Interviewer: What is the target, and where does the binder sit?

Designer: It is a DUF1249 domain-containing protein from Gammaproteobacteria. The site spans helices rich in hydrophobic residues, plus neighbouring strands and loops. All structures and binding changes here are computed, with none confirmed by measurement.

Interviewer: The target sequence is: MDLANPKTLLRLGRPESFSGLMNLVDENYQRFQRLAPDYPLPFDTAVSRSESDFDLYLTVLERCRYTTTVHLTYRFSAGENTWRADPDVTLRLYHDAGVAEVVDSCRSRCDFLQDIDPQVGGWLQRQHARNLMVYKWLGYLLQHGHGFAMAARPRT

The starting minibinder, 89 residues long, is: MSRKFAEEFYVYVQILLSIVRNAGGEDYDEFISRIMKELKEANRKHDSLREIAEEFLEIVKEVVEEYPDNDDLRKFLKKFKKWLEENED

Backbone model:
């Protein structure tokens, strides 16, 4: 079976607004909860298998009292005993707010310097596009029967 | 409200989160999560971005009270308040 690159299944949206972004991150949290409904997540890593899609890998990168950061990806072979994560999505979940937003990595905590100039445009637009891609991808994953519900745990 | 206003407001939100992350120590996670929750609630309550930004100003005042020794937060409050006044239309 030829491995289709899942990036071709996603379209980047262009129009954005502040309220539109807030709605997207709200919907992404709800879609992620359908994908992984247990809180706190009962595993550090997990794989979801689907009859109609590639294996989906979830890794918990950080657990804090009020937030959780996860990595969600397909994996494709990149040579001997190596793999390529694609799409390579990192989400920060804000449990009290019910928000899931795309972040660059755990290091992204340090990427926003205090001296960012608000007149340098495009920040809202870029974040909207990334969260729109994830919104569509999570919907696709759910449609193809992906999930990380505890019933798939090996001890049962 | 203009696209320029929305883009600049979003950057101010990100600057606040960055200052809190740098100041927050062990409890930055709680504070950032609370800021996101309050911002989401403001977005649901108000039909205009102006009103959302005015509620964000109240959130900033609360953050300044929580970190009274942080000069960056006080400077941020002053700058954001001035920006909000100058962009009222």
């Amino acid at each position: 079976m030829d491995l289709a690159n899942p990036k071709t299944l996603l379209r980047l949206g262009r129009p954005e607004s502040f309220s539109g972004l807030m709605n997207l991150v709200d919907e992404n949290y709800q879609r992620f909860q359908r994908l992984a409904p247990d809180y706190p997540l009962p595993f550090d890593t997990a794989v979801s298998r689907s009859e109609s899609d590639f294996d989906l890998y979830l890794t918990v990168l950080e657990r804090c009292r009020y937030t959780t950061t996860v990595h969600l990806t397909y994996r494709f072979s990149a040579g001997e005993n190596t793999w390529r994560a694609d799409p390579d999505v990192t989400l920060r979940l804000y449990h009290d707010a019910g928000v899931a937003e795309v972040v660059d990595s755990c290091r992204s905590r340090c990427d926003f310097l205090q001296d960012i100039d608000p007149q340098v445009g495009g920040w809202l637009q870029r974040q909207h596009a990334r969260n729109l891609m994830v919104y569509k991808w999570l919907g696709y994953l759910l449609q193809h029967g992906h999930g990380f519900a505890m019933a798939a745990r090996p001890r049962t | 409200m203009s696209r320029k206003f929305a883009e600049e407001f979003y950057v101010y939100v990100q600057i606040l989160l960055s200052i809190v992350r740098n100041a927050g120590g062990e409890d930055y996670d709680e504070f950032i999560s609370r800021i996101m929750k309050e911002l989401k609630e403001a977005n649901r309550k108000h039909d205009s971005l102006r009103e959302i930004a005015e509620e964000f100003l109240e959130i900033v005042k609360e953050v300044v009270e929580e970190y009274p020794d942080n000069d960056d937060l006080r400077k941020f409050l002053k700058k954001f308040k001035k920006w909000l006044e100058e962009n009222e239309d």

Each step changes the baseline, the best binder so far. Binder R3 forms a salt bridge with target E16, and E7 hydrogen-bonds to the target backbone from G122 to Q125. Do R3Y and E7K make a better or worse binder?

Designer: A far worse one, by prediction. No reliable pose emerges, so lost polar contacts are only a plausible cause.

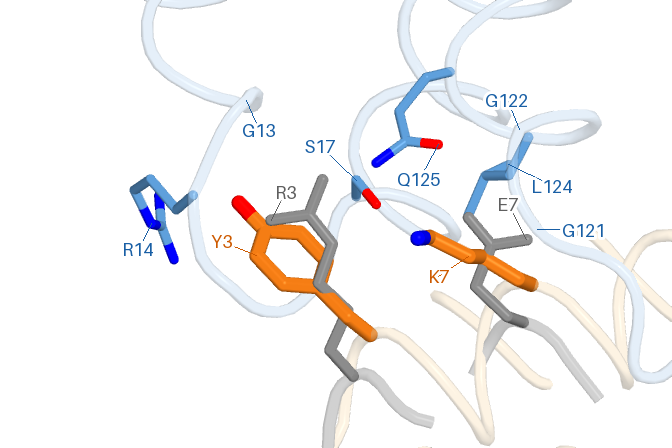
E7K and R3Y near target R14, G122 and L124, with old side chains gray, new ones orange and target residues blue. The close-ups each come from a single predicted structure, whose polar contacts are dashed; only those that persist from model to model count as bonds in the text.

Interviewer: Binder Y10 lies against target F18, L21, W123, L124 and Q127. Does Y10F, paired with R3Y, weaken binding?

Designer: Yes, predicted binding is weaker, and the pose is uncertain. Both steps remove the R3 salt bridge, but neither isolates it.

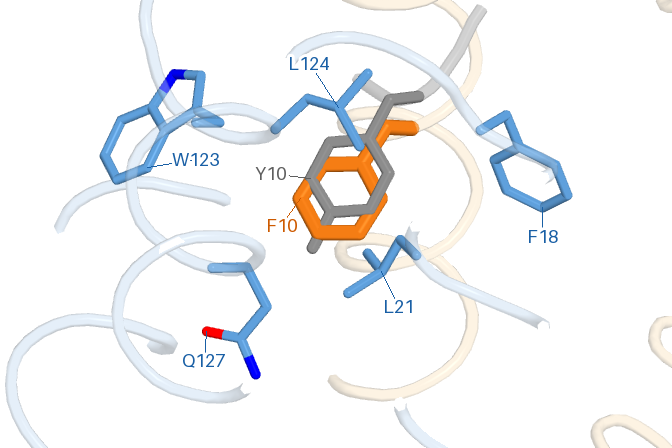
Y10F among target F18, L21, W123 and L124.

Interviewer: In binder helix 2, E30 touches target Y66, and M36 touches target Y94 and V99. Should E30T with M36F be avoided?

Designer: Yes, predicted binding drops sharply. Phenylalanine may be too bulky here, though there is no dependable structure to check.

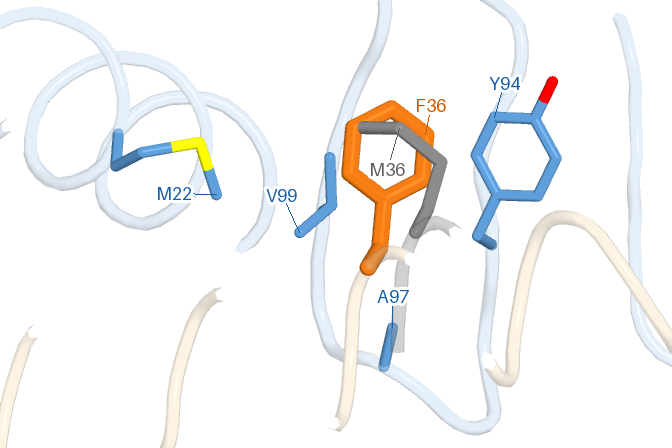
M36F beside target Y94 and V99.

Interviewer: In binder helix 1, I19 rests against target Q114. Would I19Y be an upgrade?

Designer: Yes, a predicted upgrade, and it joins the baseline. The tyrosine holds no consistent target contact, so the contacts leave the gain unexplained.

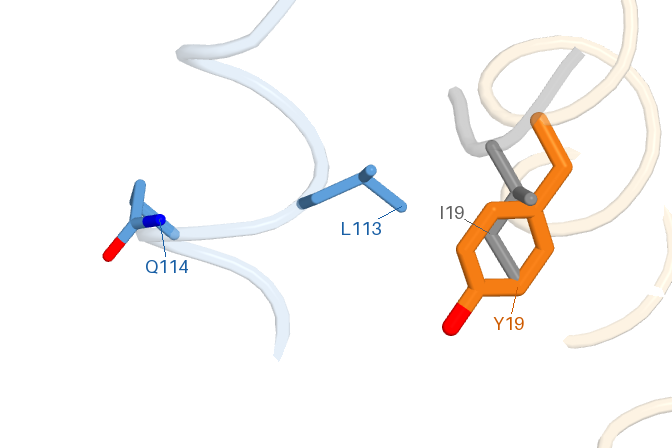
I19Y near target L113 and Q114.

Interviewer: Binder S18 grazes target R109, while F76, in helix 4, has no stable contact. Do S18D and F76L keep, gain or lose binding?

Designer: They are expected to gain, and both carry forward. D18 skims target R107 and S108, and L76 has no stable contact either. Aspartate may suit the nearby arginines, but either change could be responsible.

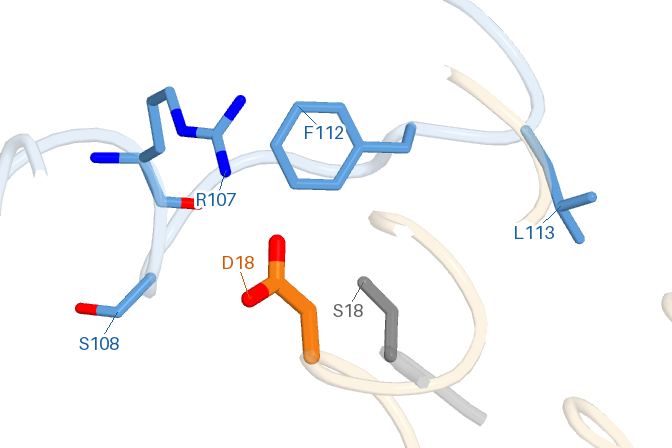
S18D near target R107 and S108.

Interviewer: Binder Y10 sits in its hydrophobic patch, and L17 brushes target Y94. Is Y10F with L17Q stronger or weaker than the baseline?

Designer: Neither; it is modelled as equivalent and is not kept. F10 retains the tyrosine's partners, and Q17 lightly touches target Y94 and E101. The hydroxyl looks dispensable, casting suspicion on R3Y in the earlier pair.

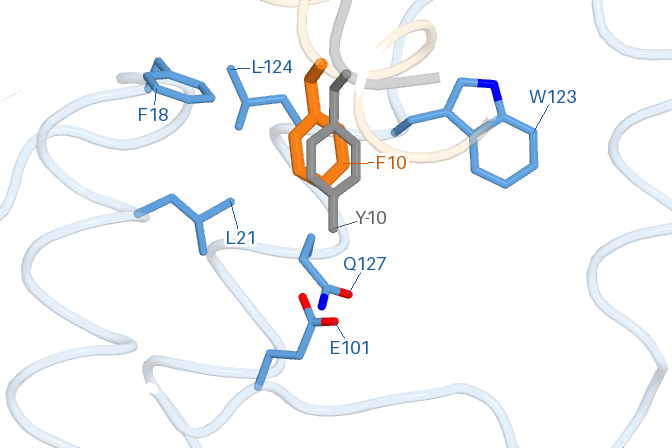
Y10F with target F18, L21, W123 and Q127.

Interviewer: Does E30G, removing the binder side chain lying on target Y66, make things better or worse?

Designer: Predicted binding stays comparable, so E30 remains. Glycine hardly reaches target Y66, but binder D29 gains contact with target T67, and binder Q14 with target F112, perhaps compensating.

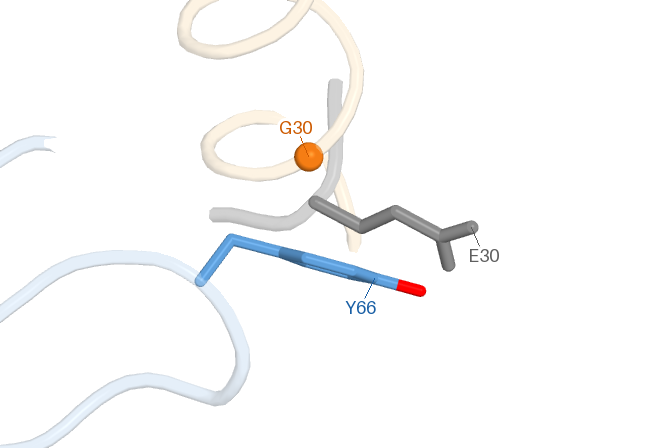
E30G beside target Y66.

Interviewer: Binder E7 still holds the target backbone, while Y19 has no regular partner. Do E7L and Y19R weaken binding?

Designer: Yes, greatly, in the prediction. L7 touches target L124 without the hydrogen bonds, and R19 only grazes target L113. Binder Y10 and V11 lose packing too. Position 7 may need a side chain that accepts hydrogen bonds, though Y19R could contribute.

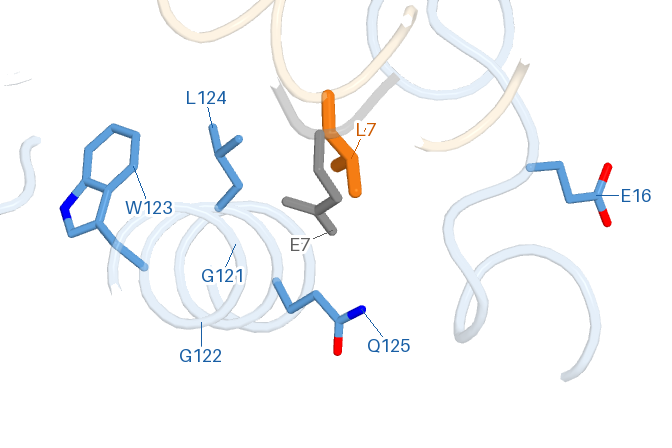
E7L beside target G122, W123, L124 and Q125.

Interviewer: Binder Y12 leans on target I116. Should Y12F be avoided?

Designer: Not necessarily; it is computed to be neutral, and the baseline stands. F12 still meets target I116, suggesting that the ring suffices.

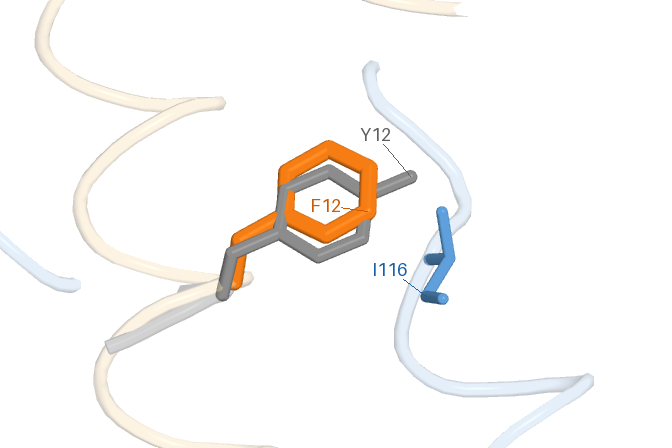
Y12F against target I116.

Interviewer: Binder Y28 hydrogen-bonds to target E62, and E30 touches target Y66. Would Y28L with E30R be an upgrade?

Designer: No, the prediction is more of a wash, and neither is kept. L28 loses the bond, R30 still lies on target Y66, and binder R21 gains a hydrogen bond to target Y94. Position 30 seems tolerant of either charge.

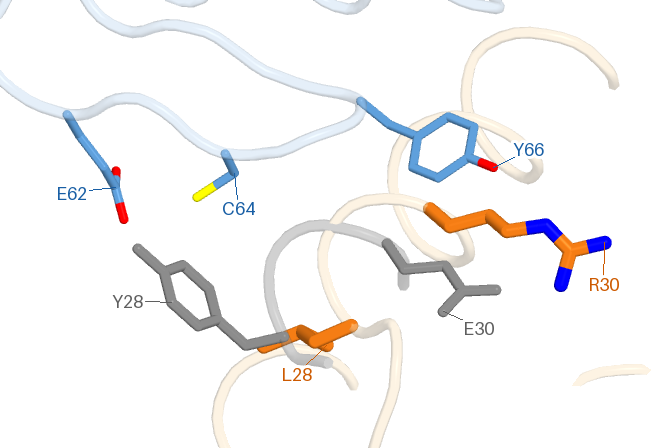
E30R and Y28L near target E62, C64 and Y66.

Interviewer: Binder D18 skims target R107 and S108, and M36 rests on target Y94. Do D18S and M36K keep, gain or lose binding?

Designer: They are expected to lose it. S18 hydrogen-bonds to the backbone of target C110, and K36 adds a salt bridge to target E101, but binder L39 leaves target F18. Burying lysine may cost more than its bridge repays, or the aspartate may be missed.

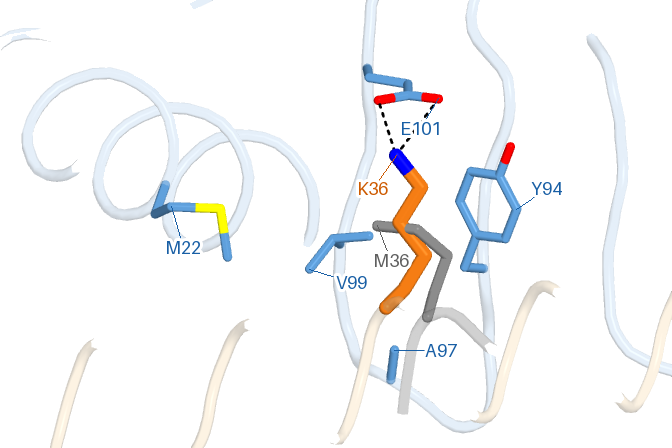
M36K near target Y94, V99 and E101.

Interviewer: Binder E7 bonds to the target backbone at G122 to Q125, and N22 brushes target S108. Is E7N with N22E stronger or weaker?

Designer: Stronger, by prediction, and both enter the baseline. N7 bonds instead to the backbone of target E16 and F18, and touches target S17 and L124. E22 has no lasting contact, while binder Y19 now meets target R109. Asparagine's amide can donate and accept hydrogen bonds, which may suit exposed backbone, but its effect is not isolated.

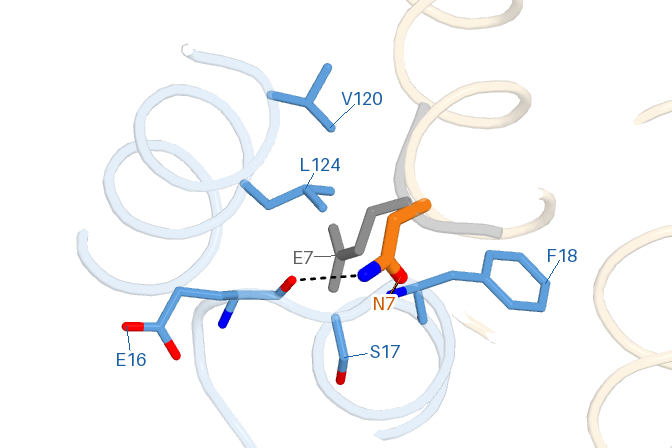
E7N near target E16, S17 and F18, with the old binder laid onto the new pose.

Interviewer: Binder Q14 hydrogen-bonds to target E101 and touches target W123. Is Q14I better or worse?

Designer: Comparable in the prediction, so Q14 stays. I14 meets target Q127, and neighbouring binder residues trade contacts with target F112 and V120 for target P118, possibly an even exchange.

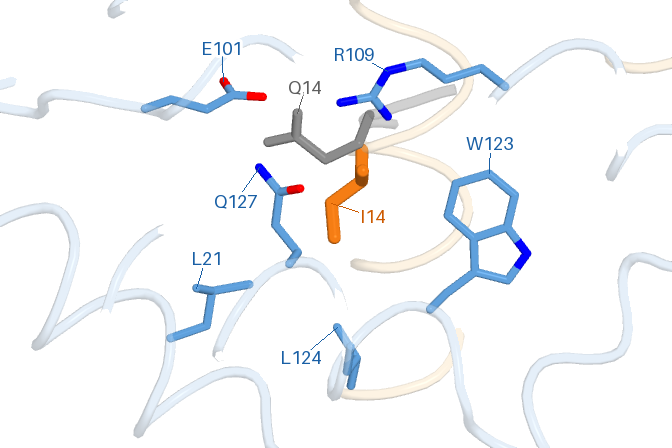
Q14I among target E101, W123 and Q127.

Interviewer: Binder Y12 touches target I116, and I15 touches target F112. Do Y12F and I15A weaken binding?

Designer: Yes, modelled binding is weaker. Neither new residue holds a contact, and binder Y19 leaves target R109. Y12F alone is neutral on an earlier baseline, so shortening I15 is the likelier cause.

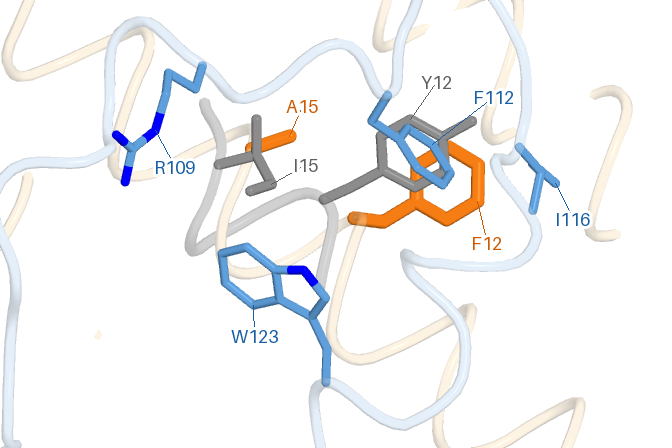
I15A and Y12F near target F112 and I116.

Interviewer: Binder E8 lies against target V120, and D18 grazes target R92 and R109. Should E8G with D18Q be avoided?

Designer: Yes, predicted binding falls steeply, with no trustworthy pose. Glycine may destabilize helix 1, and glutamine gives up a negative charge near arginines; either could matter.

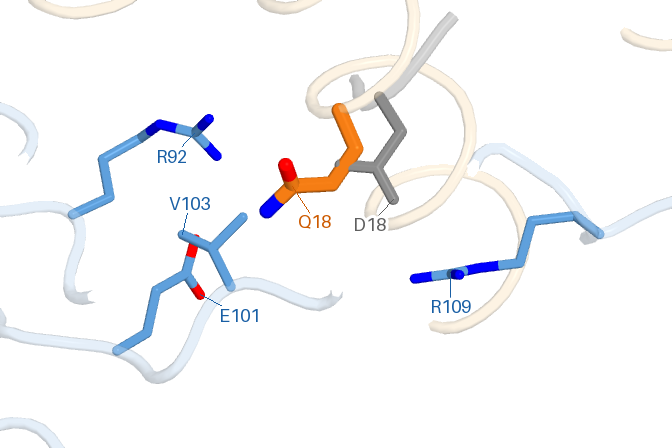
D18Q near target R92 and R109, with the variant laid onto the earlier design's pose.

Interviewer: Binder R21 hydrogen-bonds to target Y94 and presses against the similarly charged target R92. Would R21E be an upgrade?

Designer: No, a predicted wash, so R21 stays. E21 forms a salt bridge with target R92, but loses the hydrogen bond and approaches the negative target E62. One repulsion apparently replaces another.

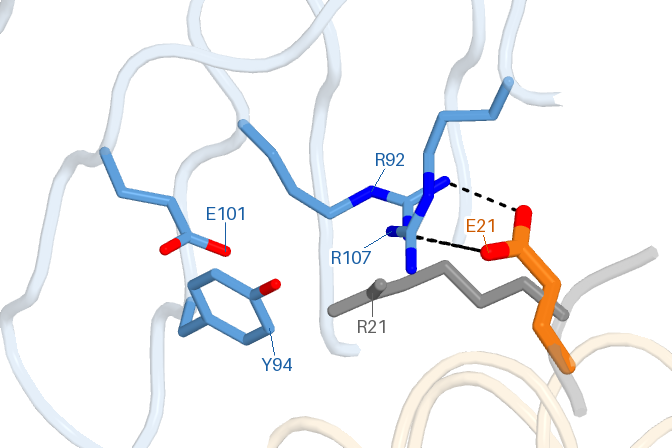
R21E near target R92 and Y94.

Interviewer: Which design is best overall?

Designer: The baseline carrying E7N, S18D, I19Y, N22E and F76L, predicted to bind far better than the start, with a confidently modelled interface: MSRKFANEFYVYVQILLDYVREAGGEDYDEFISRIMKELKEANRKHDSLREIAEEFLEIVKEVVEEYPDNDDLRKLLKKFKKWLEENED

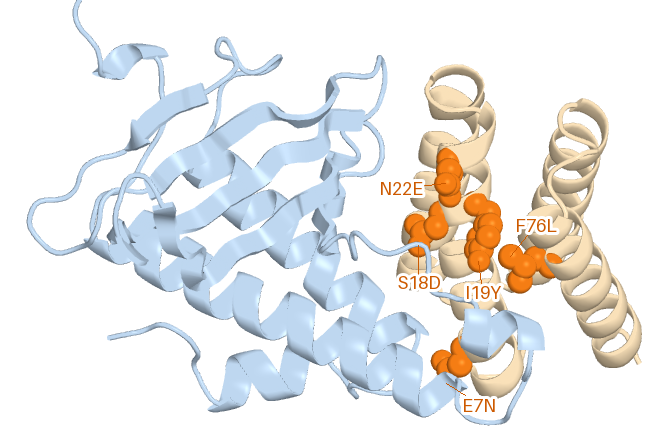
The final complex, with the target pale blue, the binder pale orange and the changed side chains as orange spheres.

Interviewer: What does this target want from a binder?

Designer: The predictions favor hydrophobic packing along binder helix 1: an aromatic ring at 10 against target F18, L21 and M22, valine at 11 among target F112, V120, W123 and L124, and probably isoleucine's bulk at 15. The improved designs also carry asparagine at 7 for backbone hydrogen bonds, aspartate at 18 near target arginines, and tyrosine at 19, the only gain isolated to one change.

In the final model, binder helix 2 adds polar anchors: D29 to the target backbone at R65 to T67, K40 to target D26, and N43 to target S19 and N23. Binder I32 and M36 cover target Y94, and L76 reaches target L113. Binder positions 14, 21 and 30 tolerate quite different side chains.

The predictions disfavor tyrosine at binder position 3, lysine or leucine at 7, glycine at 8, alanine at 15, losing the acid at 18, and phenylalanine or lysine at 36, though each warning rests on paired changes. They also suggest that a new salt bridge is not enough reason to keep a change.